The target is a methyltransferase type 12 domain-containing protein from Caulobacteraceae.

Target sequence: MAYLRWRRFTELLSLDNPALGELFMRKRHKPIVAAPVETWDAEYQAGVYDRLSRSEQRHHHRLLAAMIADRWPNPRVLEIGAGEGVFYEALRPHRPARYVGVDFSKLAVARAETRLAPEIVIGEVKMLLGDGRDFQTDETFDVVVFSECIEHLGEVETIIAHYRPNLKAGGAVGLTMWLALKPLRLWHRLKAMGEVLDEAVINTPWGGGWLVAVVRPPA

Starting minibinder sequence: MEEEEEEIFDLSDYADEDEEEIRLRIPYKTKEGERIIIMIFPKDEVPLRVRRIRKGNIASLTIEEVD

In silico complex, binder last:
């Protein structure tokens, strides 16, 4: 418990202070430790995540959907890394005008198509098989969403630039990330290049949590 | 002036409408103004409690089972 509170403390401090985030990262990577800090951090984070119930893993989707729906009534949404459609389940009650989900996994897309079948038939909702690093469409959206996936798509600047043409005027990027010091470095790079519209944290009761954010990218 | 305060929302207080969903209105202050966002939960997730703590520029929510 004391170690979990210390990690959460450093992560929360790093959200508002990039210099402290870099300092904490450097101290965690000192080579005098017996095992690499990154390996130990990854195993620890996976262990915390594995304890989460299905519902606990959905709350960050619900918060992001709420932020989006408040800013864009009946939003048009593109989701990269859509998985089996669980973010759409959080978005659906907000009555999006359009949803397109893209995922690399054939199995995930097939499961999402089954889950979302009624809306897919009427054409308002689409699931597509694609690689988020190079997916292309001529459609534009109010928001492009990266739920727990943007840190896996290469350089954040490149991915944001790739999807910038798919944003309508005034459009934004929505994201969630499991909260740890390495993902926070990516978040600070994104904050430096764009305008943060919303930023919040979903905590679990016993440690762990997600960053949830909406960011307007540079023009 | 008060410190950043904890706000507590018990989802059971919002249940039992004629709807399948629970709609929780959360005040959310940005530097451009105050907003109210609506988080939506499936009705079968009661009893839950949302604990909101504001720290600096960031809203912080903890969602936990009541009991």
């Amino acid at each position: 418990m004391a170690y979990l509170r210390w990690r959460r403390f450093t992560e929360l401090l790093s959200l508002d202070n990039p210099a402290l985030g870099e300092l904490f990262m450097r101290k965690r990577h000192k080579p005098i430790v017996a095992a690499p800090v990154e390996t130990w951090d990854a195993e620890y984070q996976a262990g915390v995540y594995d304890r989460l119930s299905r519902s606990e893993q959905r709350h960050h989707h619900r918060l992001l959907a709420a932020m989006i729906a408040d800013r864009w009534p009946n939003p048009r949404v593109l989701e990269i890394g859509a998985g089996e459609g669980v973010f759409y389940e959080a978005l659906r009650p907000h009555r999006p005008a359009r949803y397109v989900g893209v995922d690399f996994s054939k199995l995930a897309v097939a499961r999402a198509e089954t889950r979302l079948a009624p809306e897919i038939v009427i054409g308002e909702v689409k699931m597509l098989l694609g690689d988020g690093r190079d997916f292309q469409t001529d459609e534009t959206f109010d928001v492009v969403v990266f739920s727990e996936c943007i840190e896996h798509l290469g350089e954040v600047e490149t991915i944001i630039a790739h999807y910038r043409p798919n944003l309508k005027a005034g459009g934004a990027v929505g994201l969630t990330m499991w909260l740890a010091l390495k993902p926070l470095r990516l978040w600070h790079r994104l904050k430096a290049m764009g305008e943060v519209l919303d930023e919040a944290v979903i905590n679990t009761p016993w440690g762990g949590g997600w960053l949830v954010a909406v960011v307007r990218p540079p023009a | 002036m008060e410190e950043e305060e904890e706000e507590i929302f018990d989802l059971s207080d919002y249940a039992d409408e004629d709807e399948e969903e629970i709609r929780l209105r959360i005040p959310y202050k940005t530097k451009e103004g105050e907003r109210i966002i609506i988080m939506i939960f499936p009705k079968d997730e009661v009893p839950l409690r949302v604990r909101r703590i504001r720290k600096g520029n960031i809203a912080s929510l903890t969602i936990e089972e009541v009991d």

Every structure and binding effect described here was computed rather than measured, so read each as a prediction.

Round 1 tested Glu21Asp + Leu61Ile and gave essentially no change in predicted affinity. The binder's Ile61, like the leucine before it, rested against target Leu63 and Ile202 and paired its backbone with Val201 and Asn203, though one further hydrogen bond to Asn203 disappeared. The shorter Asp21 only grazed target Pro93. A hydrophobic side chain of the same size seemed acceptable at position 61, and the starting design remained the parent.

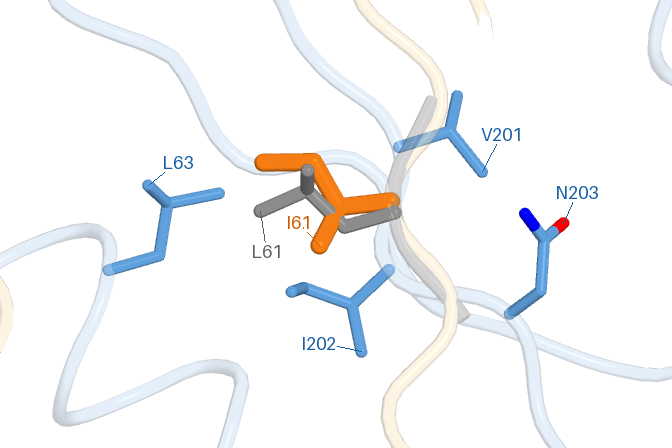
Leu61Ile beside target Leu63, Val201, Ile202 and Asn203, with the old side chain in gray, the new one in orange and target residues in blue. Throughout, dashed lines are the polar contacts of just the one model drawn; the text goes by what most predictions agree on, which may be fewer bonds.

With Met39Gly + Phe41His + Asn57Lys, the round 2 binder was predicted to grip the target far worse. In the parent, Met39 and Phe41 lay against a target helix, covering His59, Arg62 and Leu63, while Asn57 hardly reached target Asp16. The variant could not be placed reliably. Removing one greasy side chain and making the other polar probably undermined that helix contact.

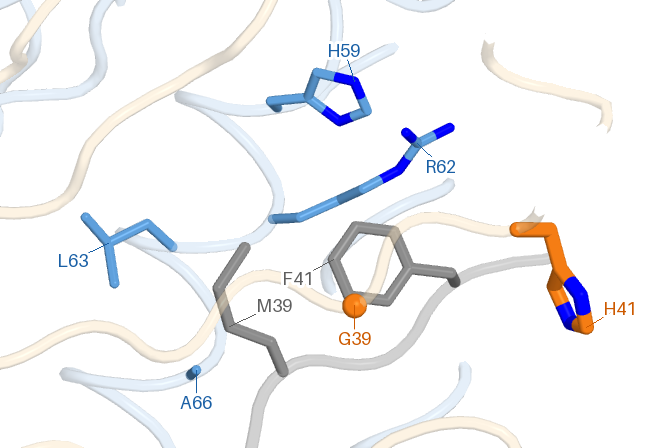
Phe41His and Met39Gly, overlaid on the parent's pose, with target His59, Arg62, Leu63 and Ala66.

In round 3, Ile53Arg + Ala59Thr raised predicted binding sharply, and the variant became the parent. The contacts did not explain the gain. Binder Ile53 had no steady partner, and its replacement sat near target Arg8, a like charge. Thr59 kept alanine's backbone hydrogen bond to target Val201. Threonine generally suits β-strands and may have steadied this one, but neither substitution was tested alone.

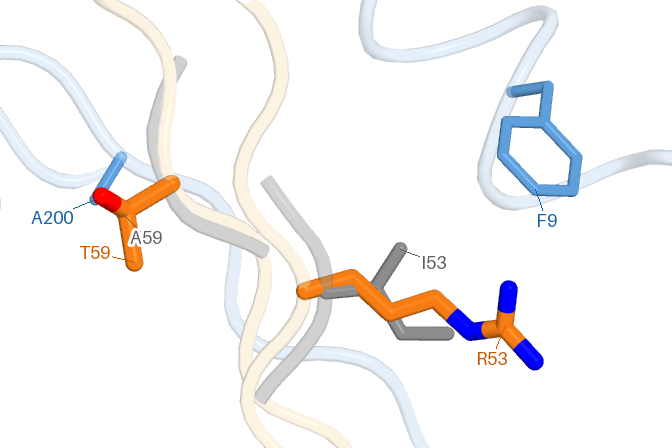
Ala59Thr and Ile53Arg, shown with target Phe9 and Ala200.

Once Thr30Asn + Ile36Tyr + Ile40Thr went in for round 4, binding was expected to stay level with the parent, which was kept. The binder's Asn30 gained a hydrogen bond to target Asp198, and neighboring Lys31 formed a salt bridge with target Glu195. Meanwhile, Thr40 held on to target Pro93 but lost His94, and position 36 still only brushed target Asp70. The gains and losses may have canceled out.

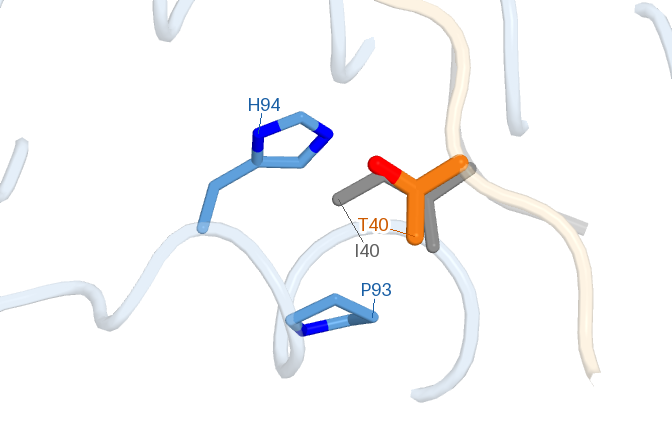
Ile40Thr next to target Pro93 and His94.

Round 5's variant, Glu21Tyr + Phe41His + Glu64Ile, showed a large loss in predicted affinity. Binder Tyr21 added a hydrogen bond to target Arg92, and position 64 stayed at the fringe near target Pro205. His41 still met target Arg62 but lost the contact phenylalanine had made with His59. The smaller, more polar ring was a plausible culprit, though the other substitutions could have contributed.

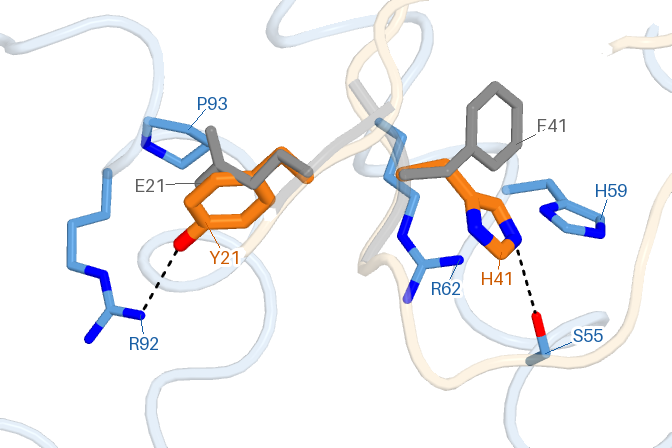
Phe41His and Glu21Tyr with target Ser55, His59, Arg62, Arg92 and Pro93.

Carrying Ile37Glu + Met39Arg + Ile40His, the round 6 binder had a far weaker modeled grip. The parent's three hydrophobic residues had covered target Ala66 and Asp70, Arg62 and Leu63, and Pro93 and His94, respectively. No trustworthy complex emerged for the variant. Burying charges is costly, and these would probably have faced like charges too, with Glu37 near target Asp70 and Arg39 near target Arg62.

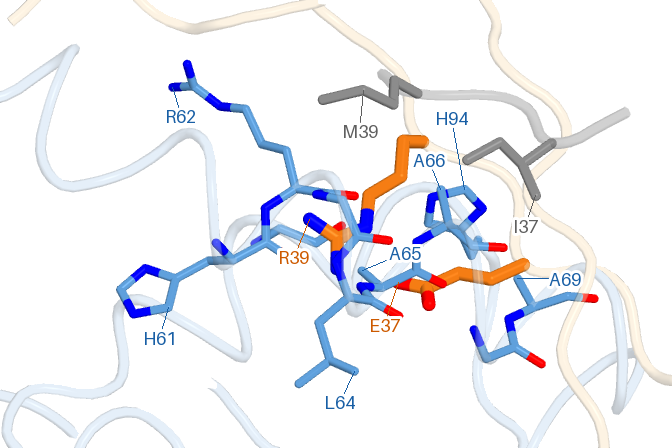
Ile37Glu and Met39Arg, superimposed on the parent's pose, amid target residues including Arg62, Leu63, Ala66 and His94.

In round 7, Thr30Phe + Ile40Met + Leu61Thr lowered predicted binding steeply. The binder's position became uncertain, leaving only the old contacts to reason from. Thr30 had been peripheral, Ile40 had leaned on target Pro93 and His94, and Leu61 had nestled against target Leu63 and Ile202. A small, polar threonine may have suited that last, oily site poorly, but its effect could not be separated from the others.

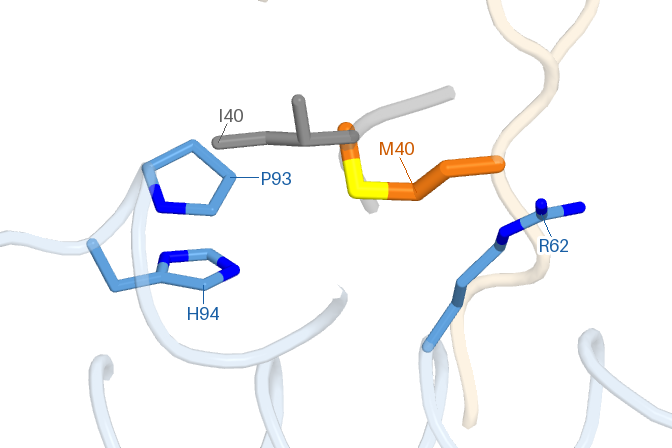
Ile40Met, laid onto the parent's pose, with target Arg62, Pro93 and His94.

After Glu4Leu + Asp10Tyr + Tyr28Met in round 8, binding was expected to increase, and this variant took over as parent. Binder Leu4 found target Phe9, whereas glutamate had made no lasting contact. Met28 traded tyrosine's hydrogen bond and packing with target Asp198 for contact with target Met67, and position 10 stayed out of the interface. Elsewhere, binder Arg35 gained a salt bridge to target Asp198, and binder Lys55 settled against target Leu12 and Asp16. The added hydrophobic contact may have helped, though the credit belonged to the set.

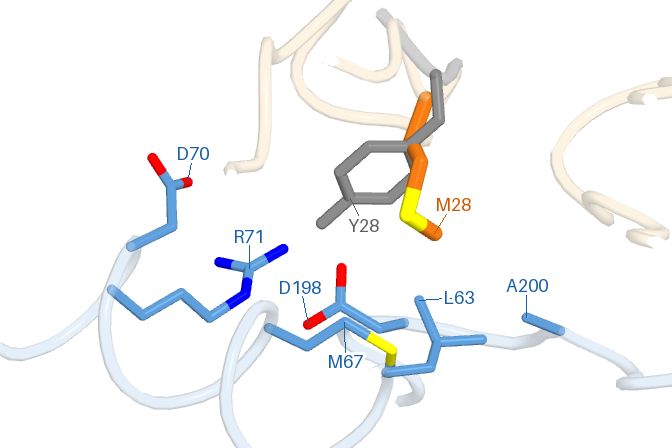
Tyr28Met with target Leu63, Met67, Asp70, Arg71, Asp198 and Ala200.

Round 9 tried Asp18Glu + Asp44Glu + Lys55Arg, with no real change in computed affinity, so the parent stayed. Neither acidic loop position engaged the target before or after. Binder Arg55 preserved lysine's salt bridge to target Asp16 and its contact with Leu12, suggesting that either long, positive side chain could serve there.

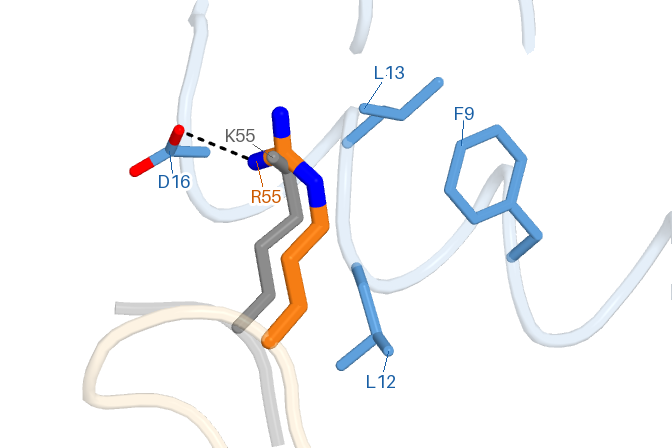
Lys55Arg alongside target Phe9, Leu12, Leu13 and Asp16.

With Lys31Leu + Arg35Gln + Leu61Val in round 10, the binder was predicted to hold the target less well. Its Arg35 had formed salt bridges with target Asp70 and Asp198, whereas neutral Gln35 scarcely reached Asp70. Val61 kept the backbone pairing but no longer packed against target Leu63 and Ile202. Either loss could have outweighed Leu31's new contacts with target Glu195 and Leu197.

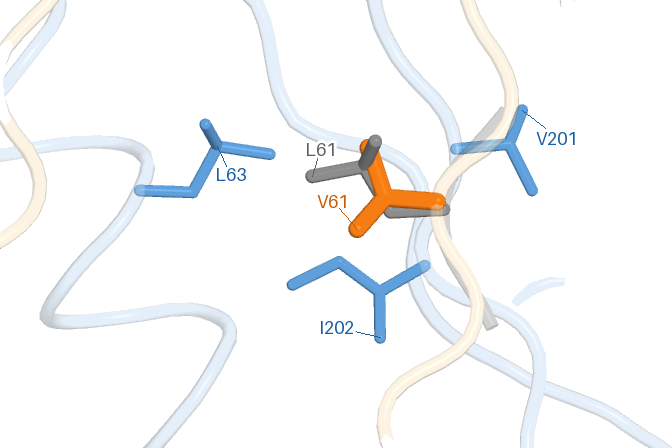
Leu61Val with target Leu63, Val201 and Ile202.

In round 11, Ile40Ser + Lys55Ile + Ile63Ser reduced predicted binding. Binder Ile55 touched target Phe9 and Leu12 but could not replace lysine's salt bridge to Asp16. Ser40 lost target His94, and Ser63 still met target His59, with less hydrophobic surface to offer. Since losing His94 had been tolerated in round 4, the missing charge or the smaller residue at binder position 63 may have mattered more.

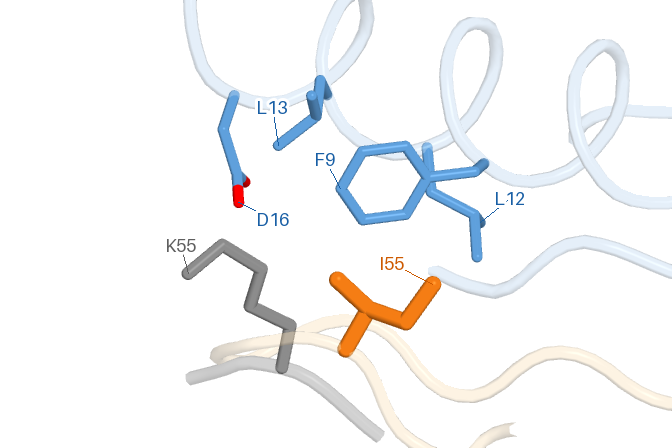
Lys55Ile beside target Phe9, Leu12, Leu13 and Asp16.

Once round 12 introduced Leu4Pro + Met39Ser, binding was expected to fall far below the parent's. Binder Leu4 had contacted target Phe9, and Met39 had lain across target Arg62 and Leu63. As with the earlier variants lacking Met39, no dependable binding arrangement was found. That pattern suggested a need for a long, nonpolar side chain there, although proline may have carried its own cost.

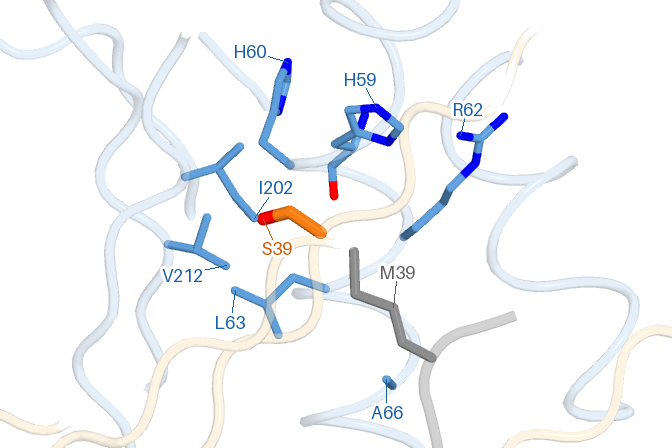
Met39Ser, overlaid on the parent's pose, with target residues including His59, Arg62, Leu63, Ala66 and Ile202.

The round 13 variant, Arg35Trp + Ile40Asn + Leu61Ile, suffered a large drop in modeled affinity. Binder Trp35 hydrogen-bonded to target Asp70 and lay against Arg71 and Asp198, but arginine's salt bridges were gone. Asn40 retained target Pro93 and lost His94. Ile61 kept its hydrophobic partners and had been tolerated in round 1, so suspicion fell on the other two substitutions, especially the loss of charge between the target's aspartates.

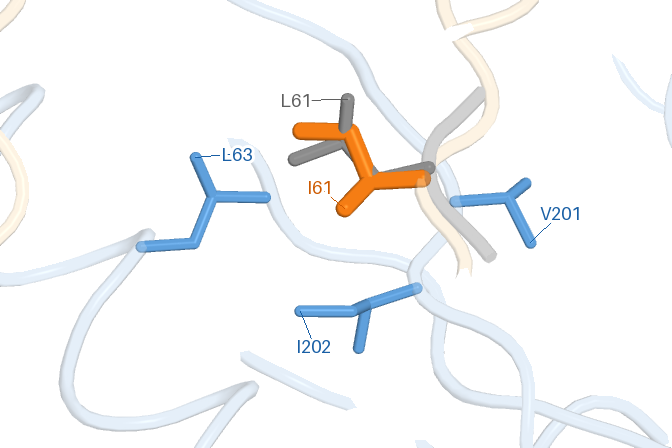
Leu61Ile shown with target Leu63, Val201 and Ile202.

With Asp18Glu + Lys55Arg, the round 14 binder was predicted to grip about as well as the parent, which it did not replace. Position 18 again made no steady contact. Arg55 maintained the salt bridge to target Asp16 while lying along target Leu12 and Leu13. Echoing round 9, arginine appeared to be an adequate stand-in for lysine with no evident advantage.

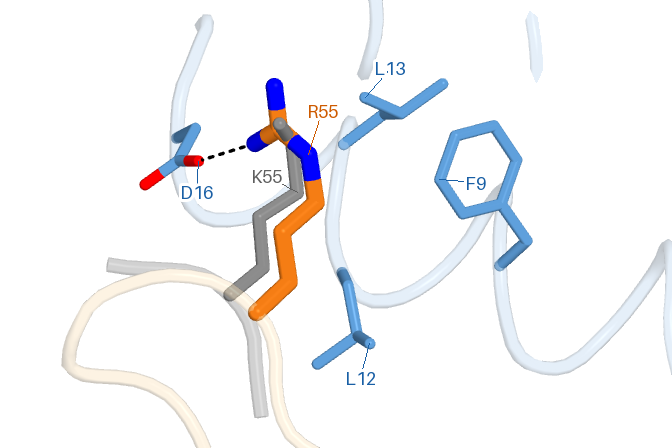
Lys55Arg near target Phe9, Leu12, Leu13 and Asp16.

In round 15, Leu4Arg + Glu6Asn kept predicted binding steady, and the parent was retained. Binder Arg4 gave up leucine's contact with target Phe9, while position 6 had no stable partner in either form. The salt bridge from binder Arg35 to target Asp198 also went. Both contacts therefore looked dispensable, hinting that round 8's gain had not depended on Leu4.

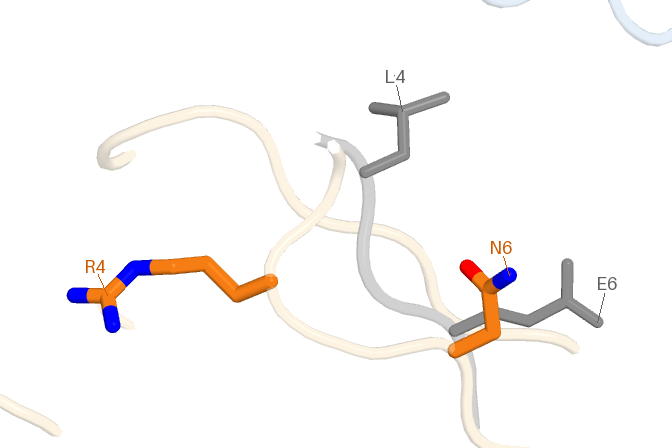
Leu4Arg and Glu6Asn, with the parent laid onto the new pose and no target residue near enough to draw.

When round 16 brought in Lys31Ser + Phe41Ile + Ser60Ile, binding was expected to decrease relative to the parent. Binder Ile41 only skimmed target Arg62, where phenylalanine had covered both it and His59. Ile60 exchanged serine's hydrogen bond to target Asn203 for extra packing against Leu15 and Val201. Ser31 added hydrogen bonds to target Arg71 and the Leu197 backbone, but the new contacts apparently did not make up for what was lost.

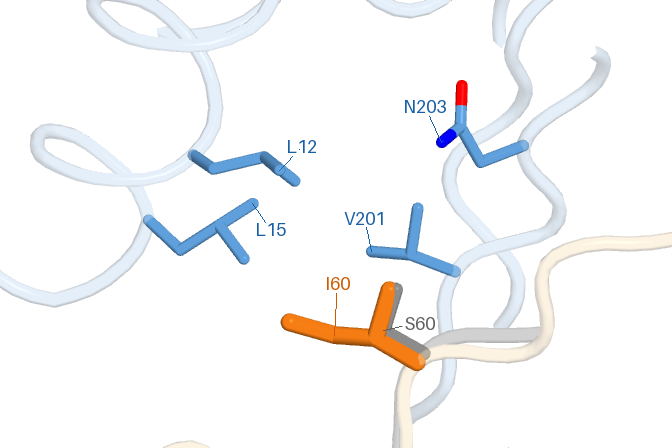
Ser60Ile with target Leu12, Leu15, Val201 and Asn203.

Round 17 tested Glu32Asp + Phe41Ile + Ser60Ile and gave a loss in predicted affinity. Binder Asp32 preserved glutamate's salt bridge to target Arg71. Ile41 reached target Arg62 but still missed His59, and Ile60 again swapped the bond to target Asn203 for hydrophobic contacts. The two substitutions shared with round 16 were the likely cause, though their individual effects remained unresolved.

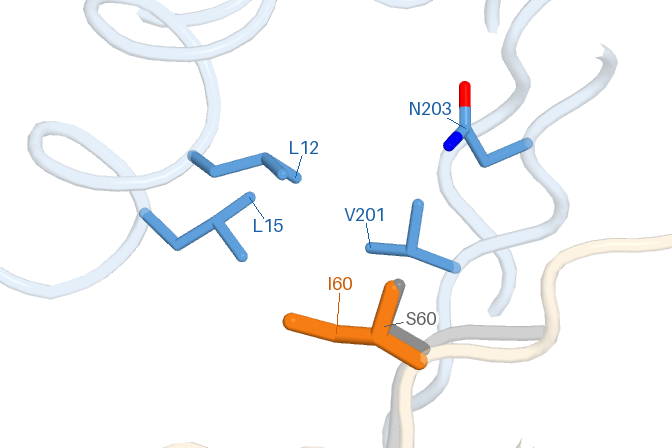
Ser60Ile among target Leu12, Leu15, Val201 and Asn203.

The best design overall came from round 8. It combined Ile53Arg + Ala59Thr with Glu4Leu + Asp10Tyr + Tyr28Met and was predicted to bind far better than the starting minibinder, through a confidently modeled interface.

Final sequence: MEELEEEIFYLSDYADEDEEEIRLRIPMKTKEGERIIIMIFPKDEVPLRVRRRRKGNITSLTIEEVD

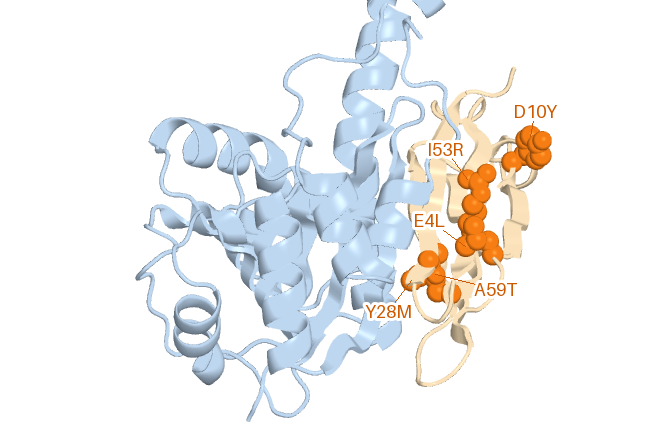
The final complex, with the target in pale blue, the binder in pale orange and side chains that differ from the start as orange spheres.

Against this target, the predictions favored a binder that laid hydrophobic side chains along the helix bearing target His59, Arg62, Leu63 and Ala66. Binder Met39 and Phe41 had the strongest case, with Ile37 beside them: every variant replacing the long methionine or the aromatic phenylalanine fared worse, although always alongside other substitutions. The favored designs also paired binder residues 59 to 61 with the target strand around Val201 and Asn203. There, leucine or isoleucine suited binder position 61, and Ser60 supplied a hydrogen bond to target Asn203.

Around that core, the predictions favored positive charges facing target aspartates: arginine at binder position 35 for Asp70 and Asp198, and lysine or arginine at 55 for Asp16. They also supported keeping binder Arg53 and Thr59 together, despite the unclear mechanism, and the set that placed Met28 against target Met67. Binder positions 4, 6, 18 and 44 tolerated at least some change, and position 40 accepted threonine in one combination. The predictions disfavored variants that put small or charged residues at 39, replaced Phe41, neutralized 35 or 55, or shortened 61, even when new contacts appeared elsewhere.